Client: The target is a cystatin-like fold lipoprotein from Bacillaceae.

Target sequence: MTACGGSKYDNAIDNVIKKYKTFLSERGRDTDDDVKRDNAVIRVYNGGKYIQFAFYNDGSLNYSSYEYYEKMGNDYEEMEHMPATGEYDHLGLYKKTPDYKEVKGKETKT

Starting binder: MEKRKLILRVEYKPPYPPRAVITDENGNVLIFLGPQPTLADLIREAIQFVEDVDAKLTVVEYEEIKKTLLEKLGEDGKDVLEKLKKILA

Computed backbone of the complex, before any changes:
């Protein structure tokens, strides 16, 4: 029902979730129940340079972990953590309001 | 109305990067956090989670964590401590 006047980040978000699902599948994890965009909190920073997400577990407060992806050329690669201090502190991602945020598939206030 | 209380337990043993877990009051794990490059970064990730789930937080060994944030991490530590205080149970 929400118009998919949609985020300009839709393709990027779908791509990183797909990459994460592949990562889980390669490690023998079942992803079908909870690893879906409509079950996530997602933040996009710096025009799509960084994407952070986590998934609700069975509708509870229970996340598995926050996952972080960085755009490297035309594709995204998983990060170990958000760069938040040192020479990347200009990007201090937790200090900045994300460009886009959605919860369970619906855009929310950043 | 009263928000749910969660418990943060930090493991920080330099030179290893800090990591943590958030549980409910019964010890059920809700999320694993980090590792992050600094304690301030780890606490920011914790704050973001607590806000994402609209809860309040009790920090195990709060005074030691507060001391480290204030003494070792400069303005970044002070900034994150101010934010942490807003979500304490």
């Amino acid at each position: 029902m929400t118009a998919c006047g949609g985020s300009k980040y839709d393709n990027a978000i779908d791509n990183v979730i797909k990459k994460y699902k592949t990562f889980l599948s390669e490690r023998g994890r079942d992803t079908d129940d909870d690893v879906k965009r409509d079950n996530a909190v997602i933040r996009v920073y710096n025009g799509g340079k960084y994407i952070q997400f986590a998934f609700y577990n069975d509708g509870s407060l229970n996340y598995s972990s926050y996952e972080y992806y960085e755009k490297m050329g035309n594709d995204y690669e998983e990060m170990e953590h958000m760069p938040a201090t040192g020479e990347y502190d200009h990007l201090g991602l937790y200090k900045k309001t994300p460009d886009y945020k959605e919860v369970k598939g619906k855009e929310t206030k950043t | 109305m009263e928000k749910r209380k969660l418990i943060l337990r930090v493991e920080y043993k330099p030179p290893y990067p800090p990591r943590a877990v958030i549980t409910d009051e019964n010890g059920n794990v809700l999320i694993f956090l980090g590792p992050q490059p600094t304690l301030a970064d780890l606490i920011r990730e914790a704050i973001q989670f607590v806000e994402d789930v609209d809860a309040k937080l009790t920090v195990v060994e709060y005074e030691e964590i507060k001391k480290t944030l204030l003494e070792k991490l400069g303005e970044d530590g002070k900034d994150v401590l101010e934010k942490l205080k807003k979500i304490l149970a």

Consultant: Every structure and outcome here is a model's prediction, with no experimental test behind it.

Client: Round 1 changes the binder with V29->H, P37->L, E45->Y and Q48->W. What happens?

Consultant: Loop residues V29 and P37 have no lasting target contact. On helix 1, E45 and Q48 both lie against target Y94; E45 hydrogen-bonds to it, while Q48 bonds to target Q52 and touches R43. Predicted affinity falls. The leucine reaches target G86 and the tryptophan keeps Q48's neighbors, but the tyrosine only grazes the surface. Losing both hydrogen bonds may be the cost. The starting binder remains the reference, the design on which swaps are made and judged.

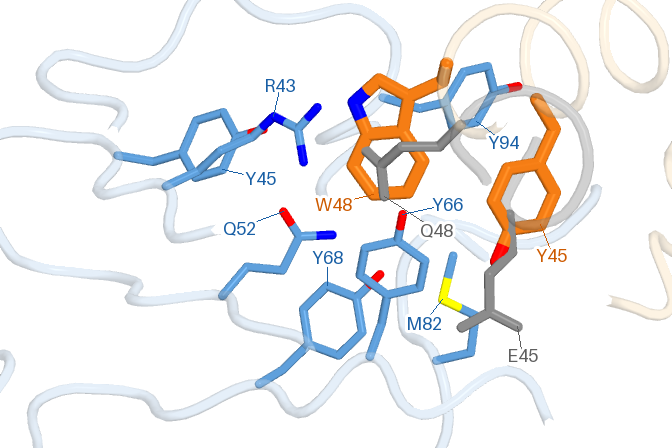
Binder swaps Q48->W and E45->Y near target R43, Q52 and Y94, with old side chains gray, new ones orange and target residues blue. Dashes in these pictures mark polar contacts in a single prediction; some don't hold up in repeat predictions, and the text doesn't count them.

Client: What about R19->K, Q36->F, R44->F and D52->E in round 2?

Consultant: R19, on strand 2, has no regular partner, loop residue Q36 brushes target Y94, and R44 on helix 1 rests on target Y94 and K95. Further along that helix, D52 touches target V41, forms a salt bridge with R43 and hydrogen-bonds to Y66. The set is computed to be strongly unfavorable. No reliable binding arrangement emerges, so contacts cannot identify a culprit.

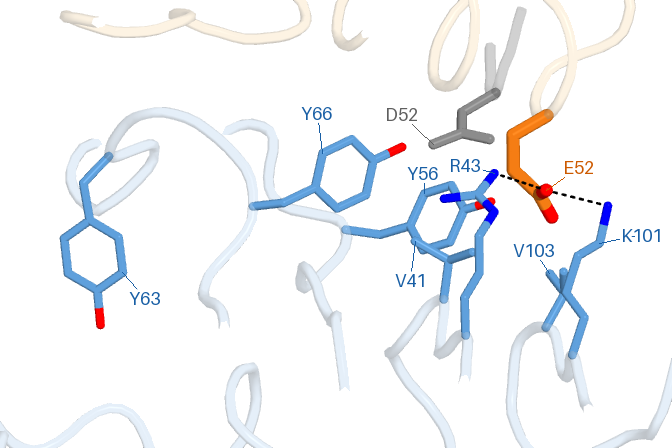
Binder swap D52->E near target V41, R43 and Y66.

Client: Round 3 takes D52->E alone, at that same site by target V41, R43 and Y66.

Consultant: Predicted affinity falls sharply, and the binder's placement is again uncertain. Glutamate keeps the charge but adds a methylene, which suggests that the carboxylate's exact reach matters. This swap would suffice to explain round 2.

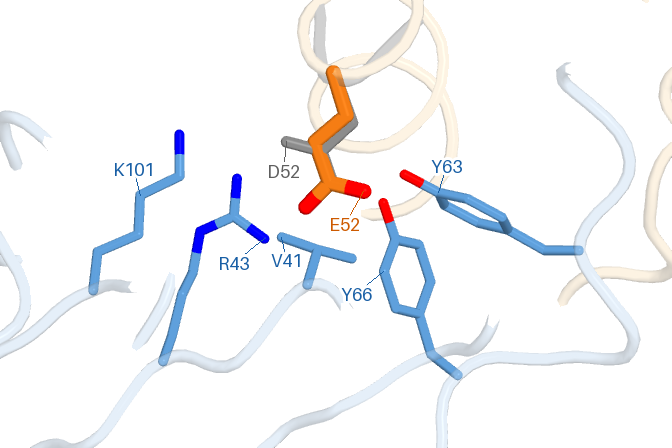
Binder swap D52->E overlaid on the reference pose, beside target R43 and Y66.

Client: And D52->F in round 4?

Consultant: This trades the aspartate bonded to target R43 and Y66 for an aromatic ring. It is computed to be highly unfavorable, with no dependable complex. Phenylalanine can make neither polar bond, and its bulk may also fit poorly.

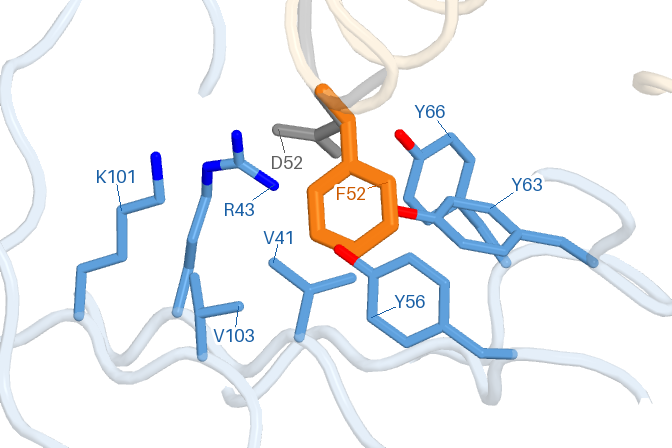
Binder swap D52->F superimposed on the reference pose, among target V41, R43 and Y56.

Client: Round 5 is D52->N, putting an amide where the acid meets target R43 and Y66.

Consultant: Predicted affinity falls steeply, and the binder cannot be placed with confidence. Asparagine is about aspartate's size and can hydrogen-bond, but is neutral. Taken with glutamate, this implies that the site needs both short reach and negative charge.

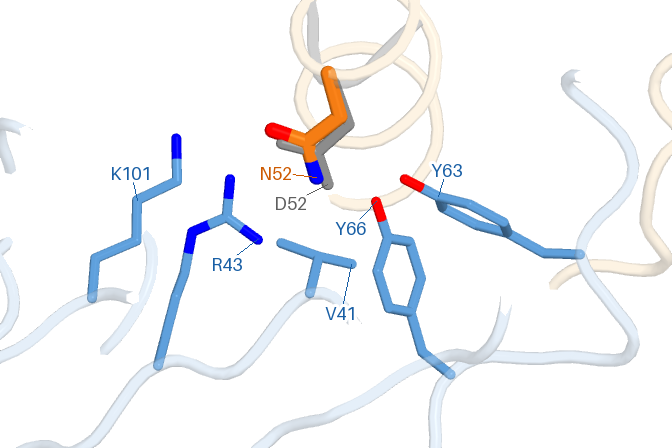
Binder swap D52->N on the reference pose, with target R43, Y66 and K101.

Client: How do V29->L, I31->Y, D41->L and D52->K fare in round 6?

Consultant: V29 is unengaged, I31 on strand 3 lies against target S64 and Y66, D41 on helix 1 skims target A84, and D52 pairs with target R43. The combination is computed to be very unfavorable and yields no trustworthy pose. Lysine would plausibly repel that arginine, though its effect isn't isolated.

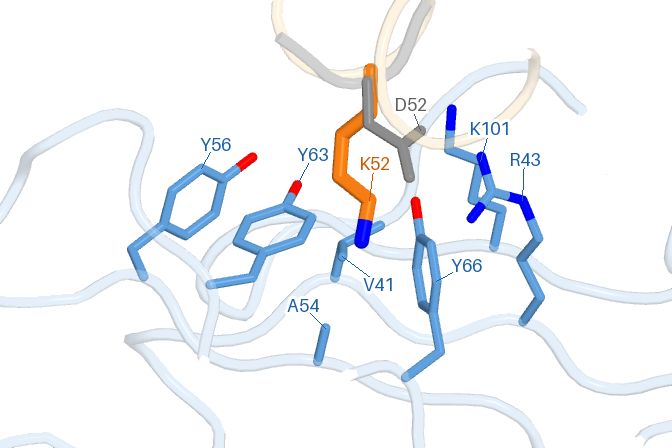
Binder swap D52->K laid over the reference pose, near target R43 and K101.

Client: Round 7 is R44->F, replacing the arginine that rests on target Y94 and K95.

Consultant: Predicted affinity rises, and this becomes the reference. The ring settles against target M82, L93 and Y94, a hydrophobic patch that probably suits it better than a charged side chain. Binder Q36 and D41 also gain contact with target M82, Q36 bonding to its backbone. Some packing is given up: binder E45 against target Y94, and binder V53 against target L61.

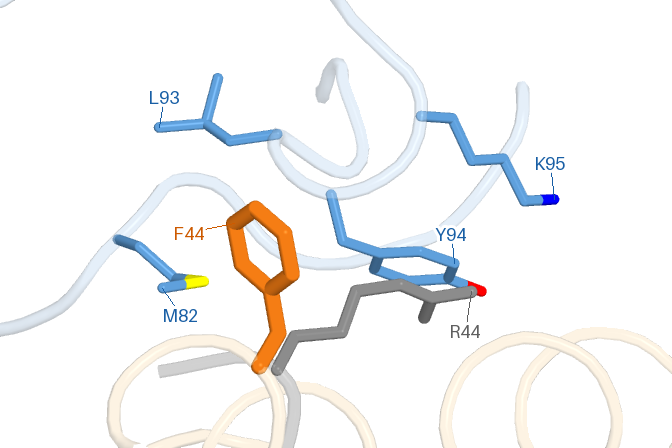
Binder swap R44->F beside target M82, L93, Y94 and K95.

Client: What does L30->S do in round 8?

Consultant: L30, on strand 3, has no consistent hold on the target. Predicted affinity is essentially unchanged, so the reference keeps leucine. The serine only brushes target L61 and N62, apparently too lightly to matter.

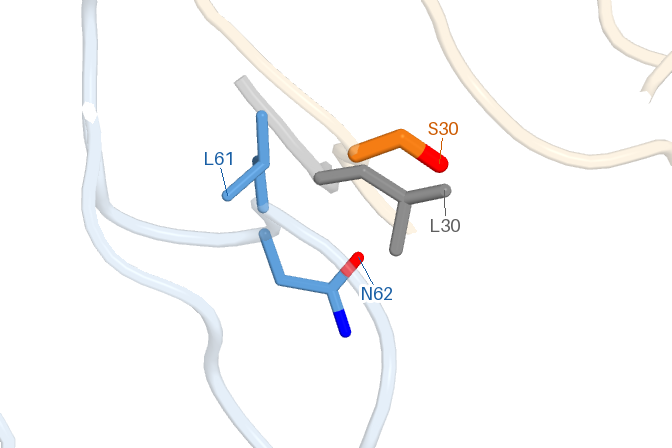
Binder swap L30->S next to target L61 and N62.

Client: And D76->L in round 9?

Consultant: From helix 3, D76 touches and hydrogen-bonds to target Y94 and forms a salt bridge with K95. The swap is computed to be unfavorable. Leucine finds no stable contact to replace those bonds, which suggests that this position is better served by a polar group.

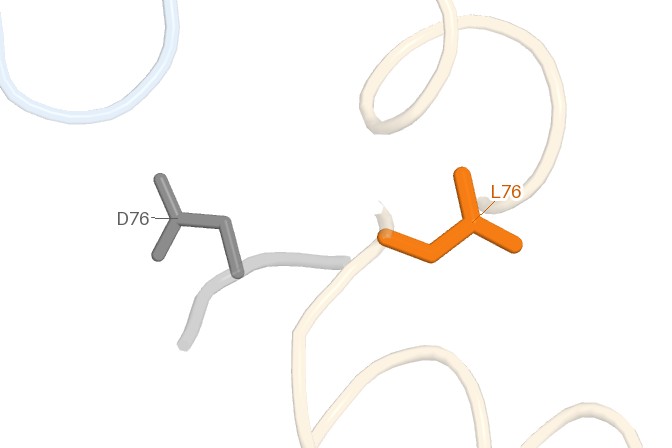
Binder swap D76->L, with the old binder laid onto the new pose and no target residue close enough to draw.

Client: Round 10 combines F44->V, E45->D, Q48->V and D76->L.

Consultant: In the reference, F44 covers the hydrophobic patch and D76 holds target Y94 and K95. E45 touches target Y66 and M82 and bonds to Y68; Q48 touches target R43 and bonds to target Y45 and Q52. Predicted affinity falls a long way. The binder shifts, its V44 retains only target Y94, and its V48 and L76 lack the former polar bonds, though D45 still bonds to target Y68. Binder I31 also loses its packing. Several losses probably add up.

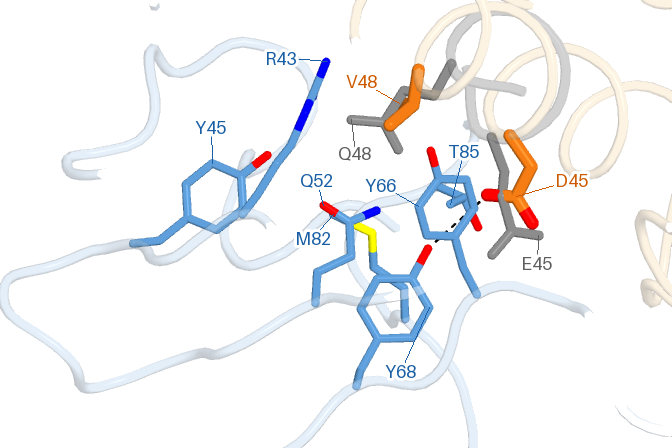
Binder swaps Q48->V and E45->D among target R43, Y45, Q52 and Y68.

Client: What about L30->F, F44->Y, D52->I and D76->P in round 11?

Consultant: L30 is free, F44 and D76 share target Y94, and D52 now bridges to both target R43 and K101. These swaps are computed to be strongly unfavorable, leaving no credible pose. Removing D52 is the leading suspect, and proline may disturb helix 3. Tyrosine at 44 cannot be judged separately.

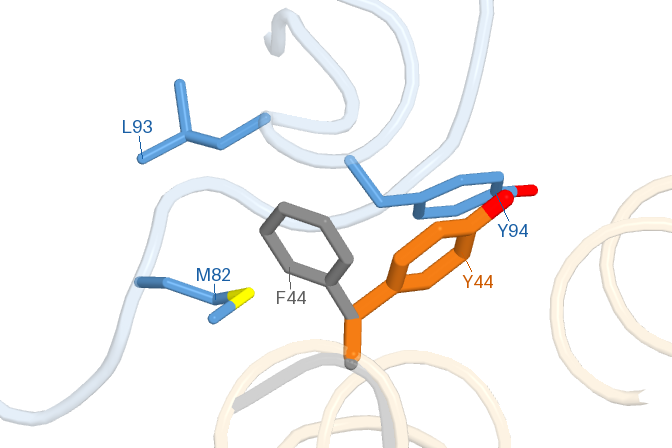
Binder swap F44->Y overlaid on the reference pose, by target M82, L93 and Y94.

Client: Round 12 has I31->A, Q36->W, T38->Q and D76->Q.

Consultant: I31 lies along target S64 to Y66, Q36 holds target M82, loop residue T38 grazes target T85, and D76 bonds to target Y94 and K95. Predicted affinity stays about level, and the reference stands. A31 and Q38 make little or no contact, but W36 meets target Y68 and H81, and Q76 meets target T85 and Y94. New packing may offset the lost bonds, including binder D52's bridge to target K101.

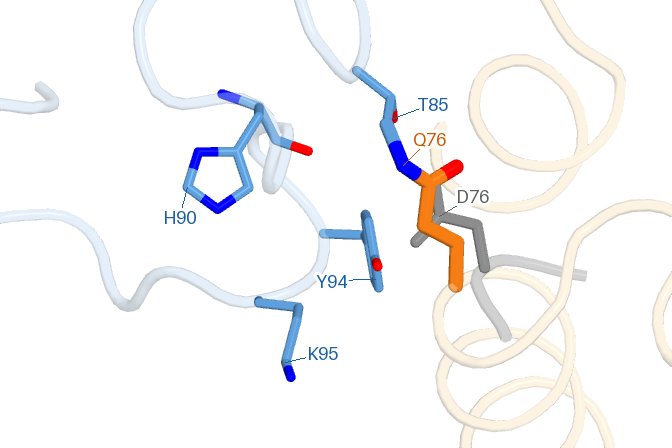
Binder swap D76->Q near target T85, Y94 and K95.

Client: How does round 13 go, with L30->F, F49->L, D76->L and D79->N?

Consultant: L30 has no partner, while F49 on helix 1 leans on target Y66 and bonds to it through its own backbone. D76 grips target Y94 and K95, which its helix neighbor D79 only skims. Predicted affinity falls. In a shifted pose, L49 keeps the backbone bond, F30 reaches target S60, and N79 bonds to the backbone of target T110. L76 hardly engages, so the penalty seen in round 9 may be recurring.

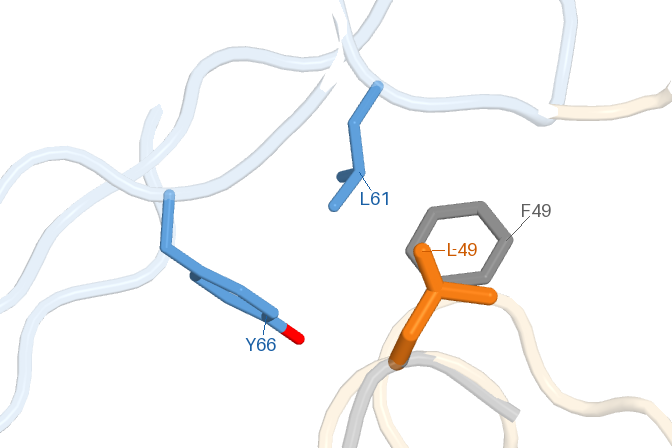
Binder swap F49->L beside target L61 and Y66.

Client: Round 14 brings I31->V, D41->L, F44->I and E45->K.

Consultant: I31 follows target S64 to Y66, and the other three all touch target M82, with E45 also bonded to target Y68. The result is computed to be unfavorable. The binder moves, bringing L41 and I44 onto target L91 and Y94, and V31 and K45 onto target Y63. These contacts seemingly fail to repay the loss of target M82 and the Y68 bond.

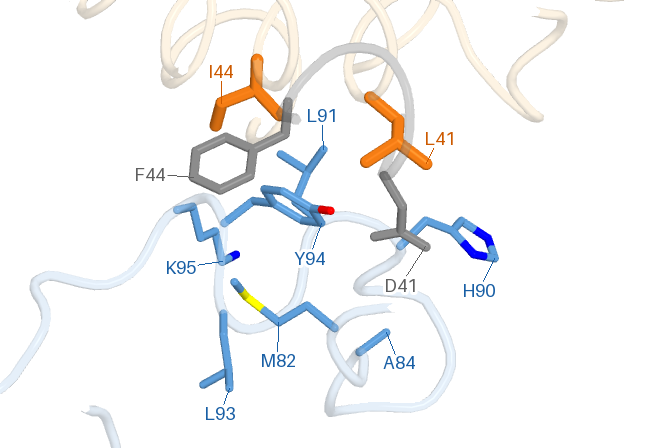
Binder swaps D41->L and F44->I near target M82, L91 and Y94.

Client: And L30->S, F32->K, I47->V and D76->Q in round 15?

Consultant: L30 and helix 1's I47 lack steady contacts, F32 on strand 3 brushes target S64 and S65, and D76 bonds to target Y94 and K95. The set is computed to be favorable, and all four swaps enter the reference. S30 hydrogen-bonds to target N62 and pairs backbone to backbone with Y63. K32 and V47 engage no more than their predecessors, and Q76 simply rests on target Y94. The new strand bonds may help, but L30->S alone was neutral, so the gain belongs to the combination.

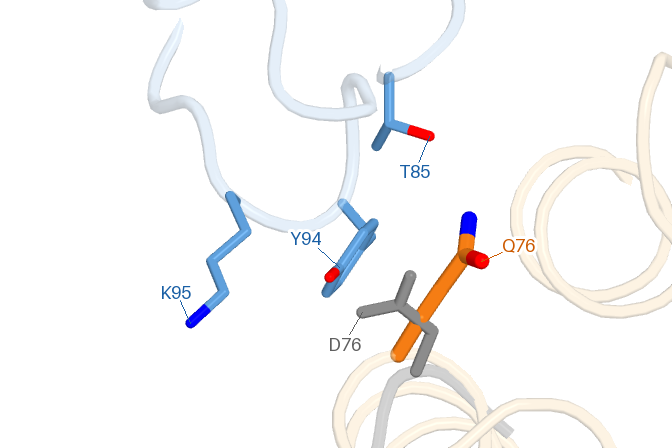
Binder swap D76->Q with target T85, Y94 and K95.

Client: Round 16 tries I31->L, E45->Y, D79->Y and K83->I.

Consultant: I31 now touches target Y63, S65 and Y66, and E45 sits against target Y66 and M82 while bonding to Y68. On helix 3, D79 contacts target Y94 and bridges to K95, and K83 grazes target Y94. Predicted affinity falls heavily. None of the replacements makes more than a glancing contact, and binder Q48 and F49 lose their bonds to target Y45 and Y66, respectively. The interface appears to loosen broadly, with no single swap identifiable as the cause.

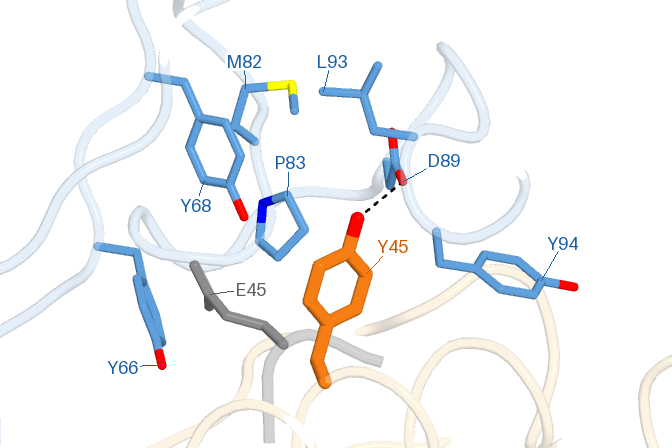
Binder swap E45->Y among target Y66, Y68 and M82.

Client: What comes of N26->D, P37->N, F49->A and L73->F in round 17?

Consultant: N26 in a loop and L73 on helix 2 have no regular target partners. P37 touches target H81 and A84, and F49 lies against target Y63 and Y66. Predicted affinity rises, making this the reference. A49 preserves the backbone bond to target Y66, N37 stays on target H81, and D26 and F73 remain unengaged. Binder V29 gains target Y63 and binder S30 bonds to target S60, while binder I31 leaves target S65 and Y66. A smaller residue at 49 may let the strand resettle, but that swap isn't tested alone.

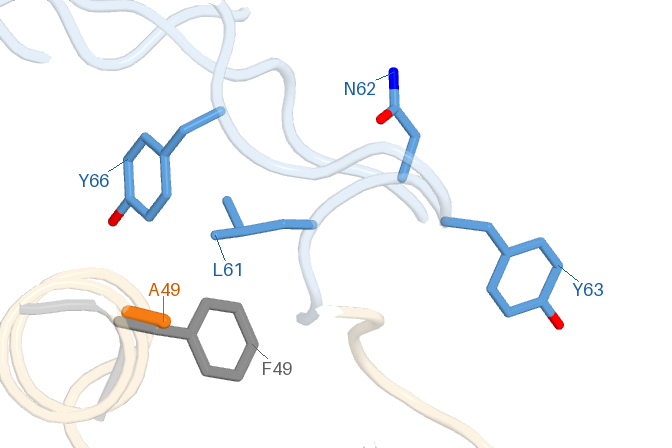
Binder swap F49->A near target L61, Y63 and Y66.

Client: Round 18 is S30->R, D52->A, E75->L and K83->R.

Consultant: S30 bonds to target S60, D52 bridges to target R43 and K101, E75 on helix 3 pairs with target K95, and K83 skims target Y94. Together they are computed to be highly unfavorable swaps, and no convincing complex forms. Losing the aspartate is a likely cause, perhaps compounded by the other polar losses.

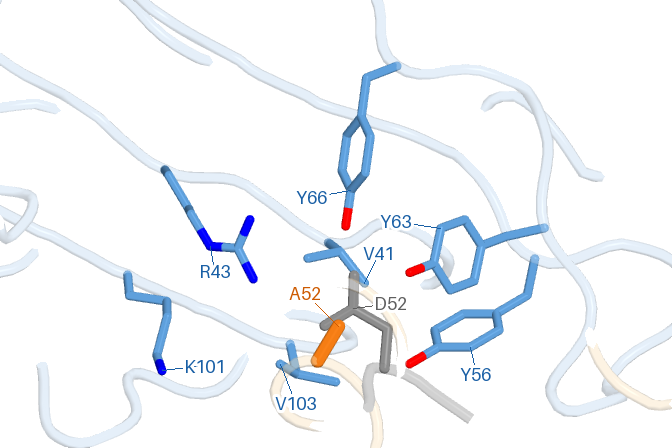
Binder swap D52->A beside target R43, Y66 and K101.

Client: And P14->S, Q36->Y, N37->P and Q76->E in round 19?

Consultant: Loop residue P14 has no lasting contact. Q36 and N37 touch target H81, Q36 also holds target M82 and bonds to its backbone, and Q76 rests on target Y94. Predicted affinity falls sharply. Y36 only brushes the target, and binder I31, P35 and E45 lose packing, although P37 keeps target H81 and E76 touches target T85 and Y94. Round 12 tolerated replacing Q36 with a tryptophan that found new packing, so an uncompensated loss may matter here. The contacts don't fully explain so large a drop.

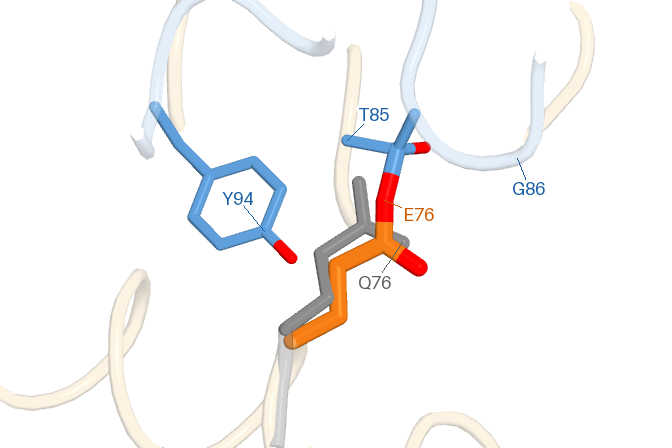
Binder swap Q76->E near target T85, G86 and Y94.

Client: Which design comes out best overall?

Consultant: The reference from round 17, whose predicted affinity is far above the starting binder's. It carries N26->D, L30->S, F32->K, P37->N, R44->F, I47->V, F49->A, L73->F and D76->Q.

Final binder: MEKRKLILRVEYKPPYPPRAVITDEDGNVSIKLGPQNTLADLIFEAVQAVEDVDAKLTVVEYEEIKKTLLEKFGEQGKDVLEKLKKILA

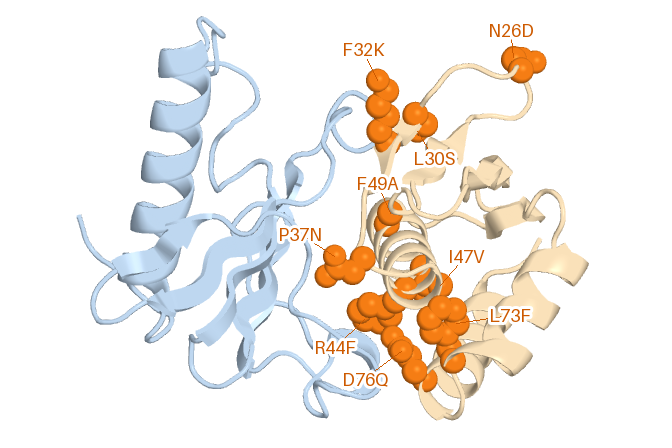
The whole final complex, with the target pale blue, the binder pale orange and side chains that differ from the start as orange spheres.

Client: So what does this target want from a binder?

Consultant: The predictions favor two anchors on helix 1, both supported by single swaps. One is aspartate at 52, short and negatively charged, facing target R43, K101 and Y66. The other is phenylalanine at 44, covering target M82, L93 and Y94.

The remaining preferences rest mostly on grouped swaps and are less certain. Between the anchors, the predictions favor long polar side chains: binder E45 bonded to target Y68, and binder Q48 to target Y45 and Q52. Position 49 bonds through its backbone, so alanine can serve. Around the edges, they favor serine at 30 by the target's S60 loop, a residue at 36 that stays engaged near target H81 and M82, and a polar residue at 76 against target Y94, with acids at 75 and 79 pairing with target K95.

They argue against lengthening, neutralizing or otherwise replacing D52, and against leucine at 76. Sets that put smaller aliphatic residues at 44, or replace E45 or Q48, also lower predicted affinity, even when new contacts appear elsewhere.